Biochemist: The target is a Nitrososphaera output domain-containing protein.

Target sequence: MVDAETLAEAILDSLKEIFGPPVFHSLMELIAEDYLGEMDARTAIIERPDLFERAFVGLLGEAGKKILADICEGLCAEFLLDENAADLKTGDLAECMAIIIPKS

Starting binder sequence: MSEQERRDERAIEALVEKLRRRQGIDDEEALEDLAFVLRQYFSLPAGDAREYRRELLRARRAR

Structural biologist: All the structures and outcomes here are computed predictions, with no binding measurements behind them.

Biochemist: Would a binder with leucine 15 to tyrosine, arginine 22 to tyrosine, alanine 30 to methionine and tyrosine 52 to histidine be a stronger or weaker candidate?

Structural biologist: Weaker, by prediction, and it has no reliable pose. In the parent's first helix, Leu15 packs against the target's Leu27, Leu59 and Leu60, while Arg22 forms salt bridges with its Glu33 and Asp34. Tyrosines may crowd that hydrophobic patch and cannot supply the charge, but no single mutation can be blamed.

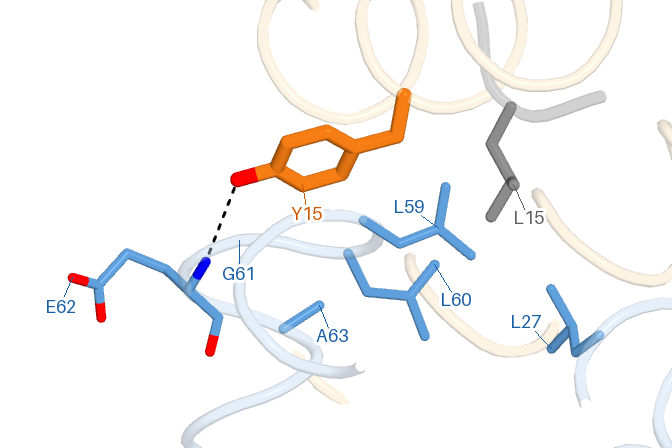
Leucine 15 to tyrosine near target Leu27, Leu59 and Leu60, with the old side chain gray, the new one orange and target residues blue. Each close-up shows one of several predicted models, with close polar atoms joined by dashes; the text follows the consensus of the predictions, so the two can differ.

Biochemist: Would you expect alanine 30 to tryptophan alone to loosen the hold?

Structural biologist: Yes, the predicted hold loosens, and the placement becomes uncertain. Ala30, in helix 2, only grazes the target's Val23, and there may be no room for a bulky ring.

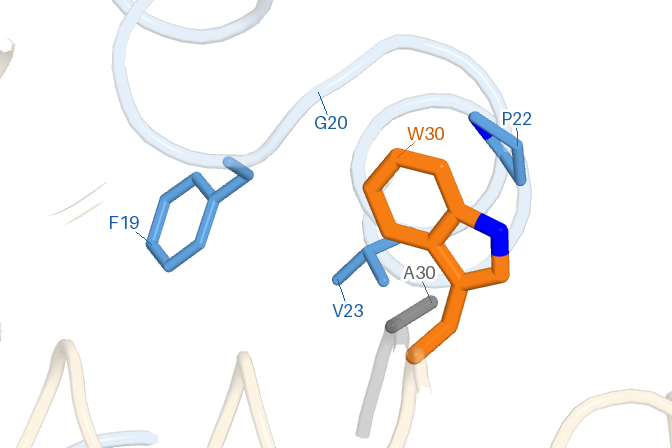
Alanine 30 to tryptophan near target Phe19, Pro22 and Val23.

Biochemist: Is the effect of serine 43 to alanine on affinity positive, negative or null?

Structural biologist: Positive, as computed, so this mutant becomes the parent. Ser43 brushes the target's Lys66 and alanine makes no lasting contact, so the interface doesn't explain it. Alanine may stabilize the end of helix 2.

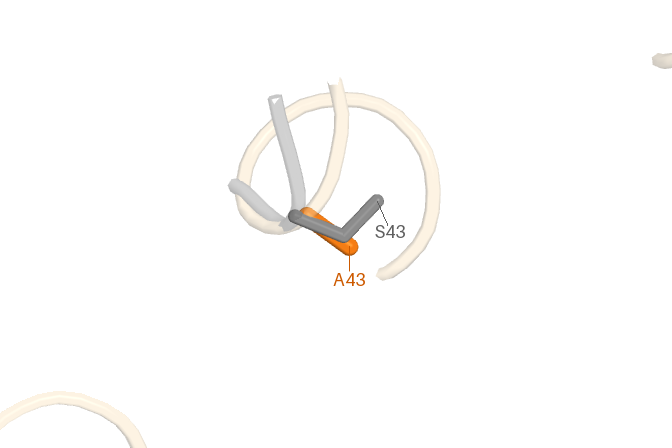
Serine 43 to alanine, with no target residue close enough to show.

Biochemist: Does combining leucine 38 to alanine, phenylalanine 42 to glycine, glycine 47 to glutamine and leucine 57 to phenylalanine strengthen or weaken binding?

Structural biologist: It is predicted to weaken it, and the pose shifts. Gly42 keeps the backbone hydrogen bond to the target's Lys66 but loses the ring's packing on Glu62 and Ala63. Ala38 no longer reaches target Phe19 or Ile67, and neither Gln47 nor Phe57 engages. Stripping hydrophobic bulk from helix 2 is a plausible cause.

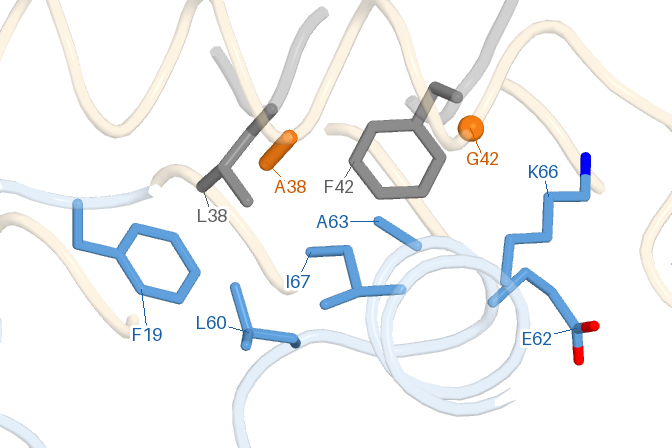
Phenylalanine 42 to glycine and leucine 38 to alanine near target Leu60, Glu62, Ala63 and Lys66.

Biochemist: Would leucine 38 to arginine loosen the hold?

Structural biologist: Yes, greatly in the prediction, which finds no convincing pose. Leu38 lightly touches the target's Phe19, Leu60, Ala63 and Ile67. Burying a charge among those nonpolar residues is probably costly.

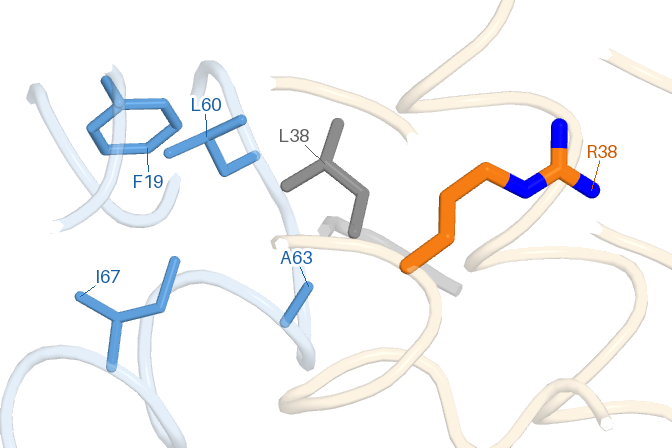
Leucine 38 to arginine near target Phe19, Leu60, Ala63 and Ile67.

Biochemist: What effect does lysine 18 to valine have on affinity?

Structural biologist: A negative one, as modelled. Both residues pack on the target's Leu30, but the binder's Leu15 loses target Leu60, while its Arg60 gains hydrogen bonds to the backbone of target Glu17 and Ile18. Valine, branched near the backbone, may suit helix 1 less well.

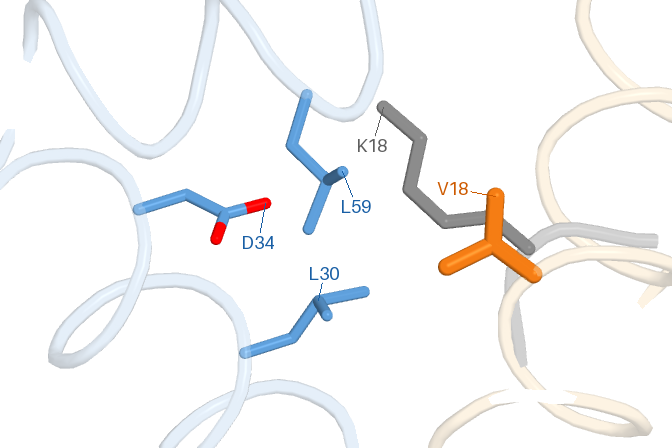
Lysine 18 to valine near target Leu30, Asp34 and Leu59.

Biochemist: Is the arginine 22 to lysine mutant a stronger or weaker candidate?

Structural biologist: Weaker, the prediction suggests. Lysine retains the target's Leu30 and the salt bridge to Asp34, but loses Glu33. Arginine's broad guanidinium group seems better able to span both acids.

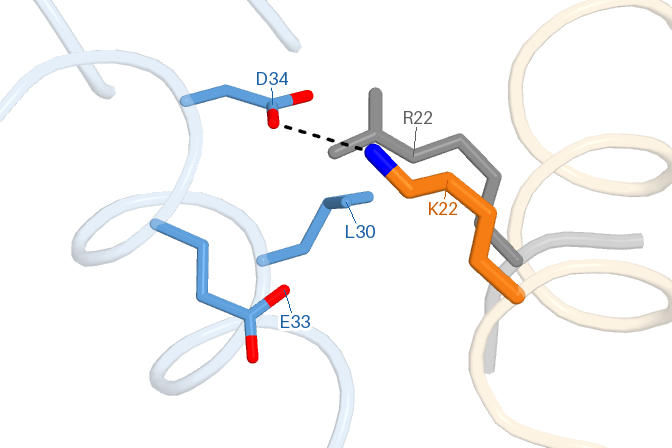
Arginine 22 to lysine near target Leu30, Glu33 and Asp34.

Biochemist: Would you expect glutamine 23 to lysine to loosen the hold?

Structural biologist: No, the predicted hold tightens, and this is the new parent. Gln23, in helix 1, packs on the target's Ser26 and hydrogen bonds to Glu33. Lysine lies along Ser26, Glu29 and Leu30 and forms salt bridges with Glu29 and Glu33, so its charge appears to suit this acidic patch. The binder's Arg53 also gains contacts with target Ser14 and Asp70.

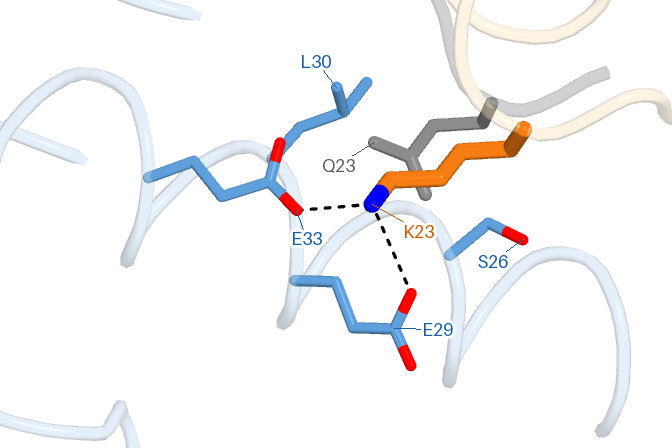
Glutamine 23 to lysine near target Ser26, Glu29, Leu30 and Glu33.

Biochemist: Is the effect of alanine 11 to isoleucine positive, negative or null?

Structural biologist: About null, as computed, so the parent stays. Isoleucine reaches from helix 1 to the target's Leu60, which alanine doesn't. However, the binder's Arg53 loses its salt bridge to target Asp70 while its Arg50 gains one to Glu73, and the changes may cancel.

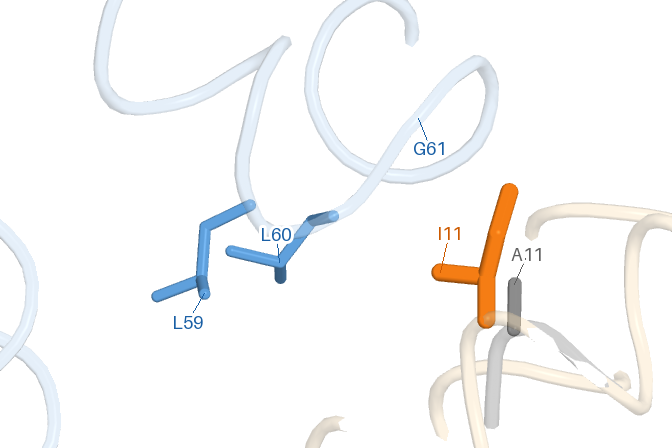
Alanine 11 to isoleucine near target Leu59, Leu60 and Gly61.

Biochemist: Would alanine 49 to leucine make a stronger or weaker binder?

Structural biologist: Neither; it is predicted to be roughly equivalent, and isn't kept. Ala49, in a loop, packs on the target's Asp70. With leucine the pose shifts, leaving only glancing contact with Lys66, Ala69 and Glu73. This largely charged surface may offer leucine little.

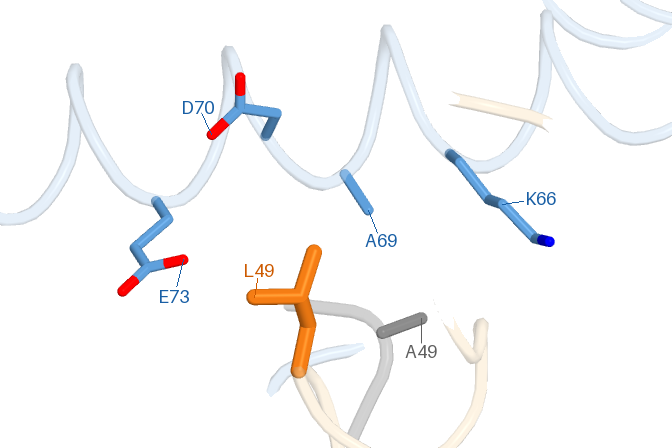
Alanine 49 to leucine near target Lys66, Ala69, Asp70 and Glu73, with the old binder laid onto the new pose.

Biochemist: Would leucine 34 to isoleucine loosen the hold?

Structural biologist: Yes, the modelled hold loosens sharply. Leu34, in helix 2, packs on the target's Phe19 and Val23, whereas isoleucine keeps only Val23. The two are isomers, so shape seems to matter: leucine branches farther out, which may let it reach the ring.

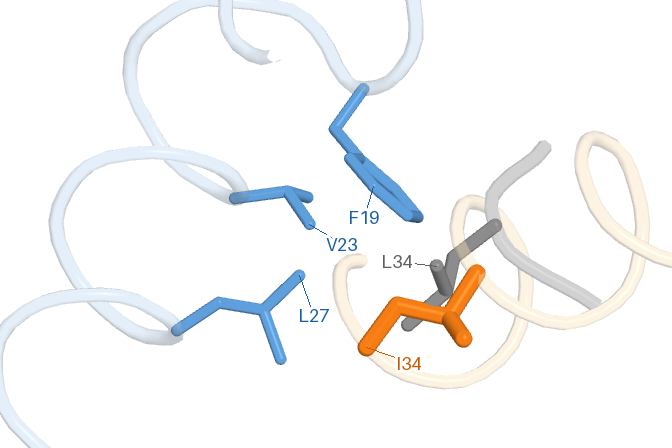
Leucine 34 to isoleucine near target Phe19, Val23 and Leu27.

Biochemist: What is the joint effect of isoleucine 25 to leucine, tyrosine 41 to glycine, leucine 57 to isoleucine and arginine 60 to lysine?

Structural biologist: Negative for predicted affinity. Leu25 still packs on the target's Val23. Gly41 keeps the backbone bond to target Lys66 but loses tyrosine's packing on Ala63, Lys66, Ile67 and Asp70, and its hydrogen bond to Asp70. In helix 3, positions 57 and 60 let go of the target around Ile18. The missing ring is a likely contributor, though it isn't isolated.

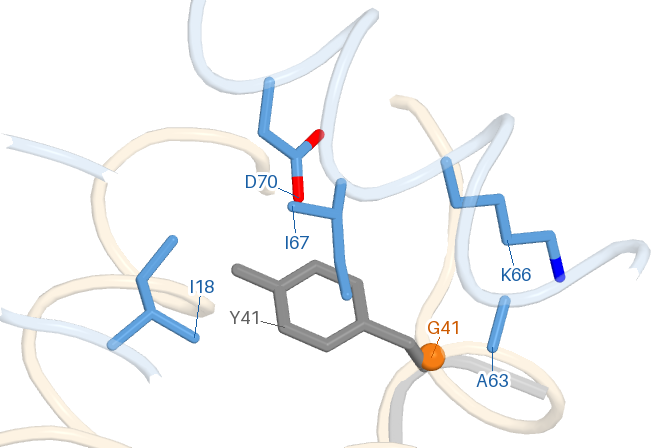
Tyrosine 41 to glycine near target Ala63, Lys66, Ile67 and Asp70.

Biochemist: Is the lysine 23 to valine mutant stronger or weaker?

Structural biologist: Much weaker, by prediction. Valine still packs on the target's Ser26 and Leu30, but the salt bridges to Glu29 and Glu33 vanish, and the binder's Ala49 and Arg50 lose contacts with target Asp70. As the glutamine comparison suggests, this position seems to reward reach and positive charge.

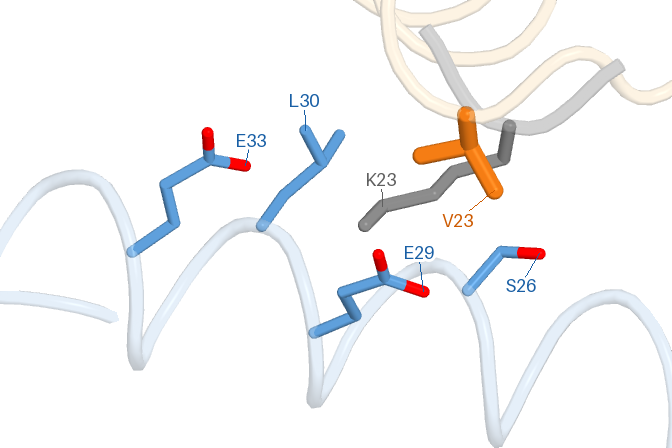
Lysine 23 to valine near target Ser26, Glu29, Leu30 and Glu33.

Biochemist: Would lysine 18 to leucine, tyrosine 41 to leucine, leucine 44 to glutamine and glycine 47 to alanine together loosen the hold?

Structural biologist: Yes, severely in the prediction, with no trustworthy pose. Tyr41's broad contact is at stake again, and Leu44 and Gly47 may shape the loop whose backbone bonds to the target's Lys66. Lys18 has only light contacts in this parent. Their shares can't be separated.

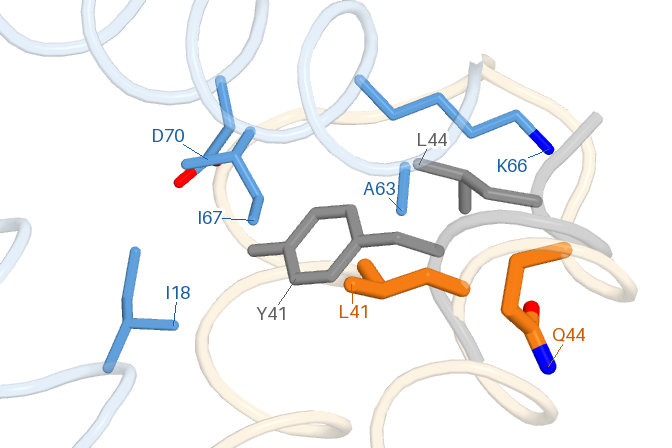
Tyrosine 41 to leucine and leucine 44 to glutamine near target Lys66, Ile67 and Asp70.

Biochemist: Is the effect of alanine 43 to leucine positive, negative or null?

Structural biologist: Negative, as computed. Alanine at most skims the target's Lys66, leucine finds no partner, and the binder's Ala49 loses target Asp70. Direct contacts explain little, but with serine also behind, a small, helix-favoring residue seems best.

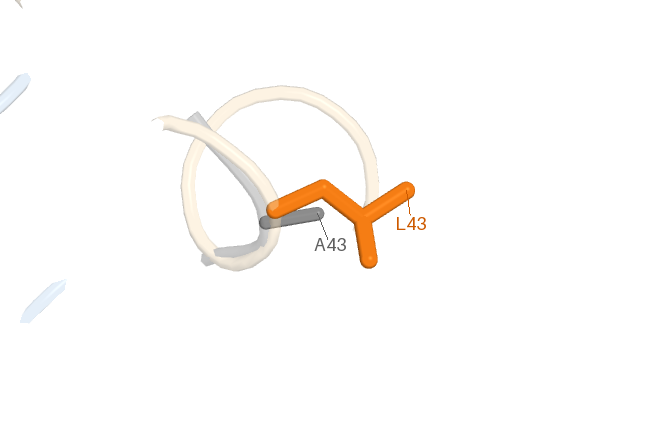
Alanine 43 to leucine, with no target residue close enough to show.

Biochemist: Would arginine 7 to glutamate, alanine 11 to isoleucine, leucine 57 to isoleucine and arginine 60 to leucine give a stronger or weaker candidate?

Structural biologist: Stronger, by prediction, and it becomes the parent. Ile11 and Leu38 now pack on the target's Leu60, and Ile57 preserves packing on Glu17 and Ile18. The binder's position 60 gives up its bond to the target's Ile18 backbone, while Arg61 gains one to that of Glu17. Position 7 has no steady contact either way, and Tyr41 loses its hydrogen bond to target Asp70. Ile11 alone was neutral, so no single mutation earns the credit.

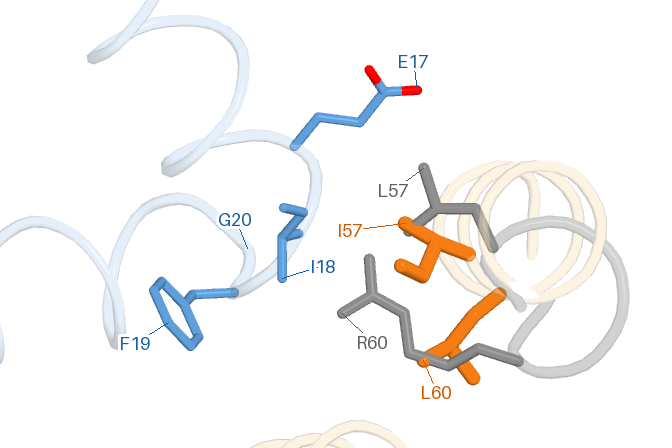
Leucine 57 to isoleucine and arginine 60 to leucine near target Glu17, Ile18 and Phe19.

Biochemist: Would you expect leucine 19 to aspartate, leucine 38 to alanine, glycine 47 to arginine and arginine 50 to lysine to loosen the hold?

Structural biologist: Yes, the predicted hold loosens drastically, and no dependable pose emerges. In the parent, Leu19 packs on the target's Ser26 and Leu30, Leu38 on Leu60, and Arg50 on Asp70 and Glu73, which Gly47 only brushes. Aspartate would put negative charge against hydrophobic surface near the acidic patch, a plausible but unisolated cause.

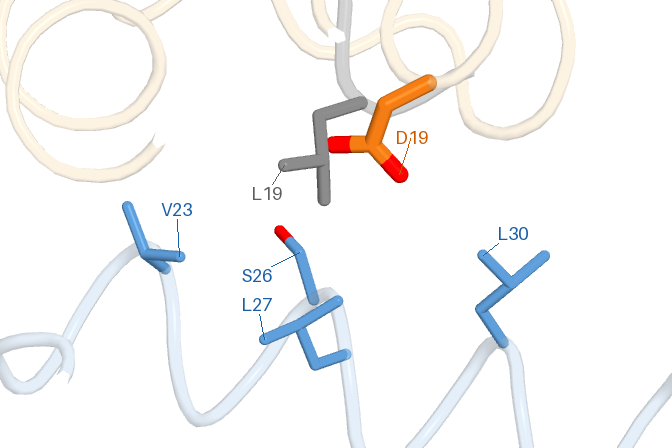
Leucine 19 to aspartate near target Val23, Ser26, Leu27 and Leu30.

Biochemist: Which design is best overall?

Structural biologist: The current parent, carrying Glu7, Ile11, Lys23, Ala43, Ile57 and Leu60. It is predicted to bind far better than the start, with a confidently modelled interface.

Its sequence is: MSEQEREDERIIEALVEKLRRRKGIDDEEALEDLAFVLRQYFALPAGDAREYRRELIRALRAR

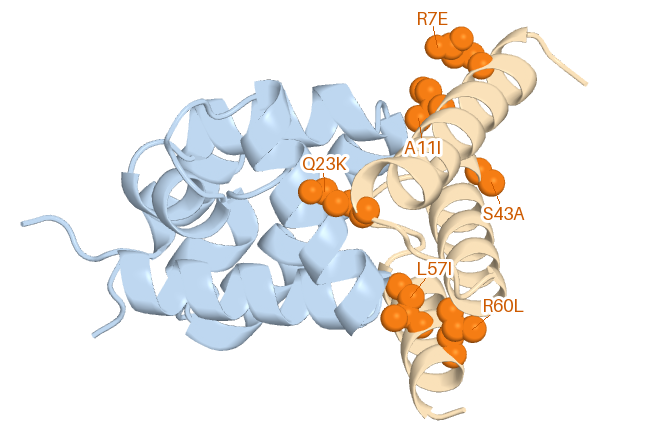
The final complex, with the target pale blue, the binder pale orange and side chains that differ from the start as orange spheres.

Biochemist: What does this target want from a binder?

Structural biologist: The predictions favor a hydrophobic center with positive charges at its edges. Binder Leu15, Leu19, Leu34 and Leu38 cover the target's Phe19, Val23, Leu27, Leu30, Leu59 and Leu60. Binder Arg22 and Lys23 pair with target Glu29, Glu33 and Asp34, and Arg50 and Arg53 meet the acids Asp70 and Glu73. Aromatics at binder positions 41 and 42 cover the target helix around Ala63 and Lys66, though they were only replaced alongside other residues.

The predictions also favor alanine at binder position 43, and disfavor great bulk at 30, a positive charge at 38 and valine at 18 or 23. Even conservative swaps fare poorly where the fit is specific, as with lysine at 22 and isoleucine at 34.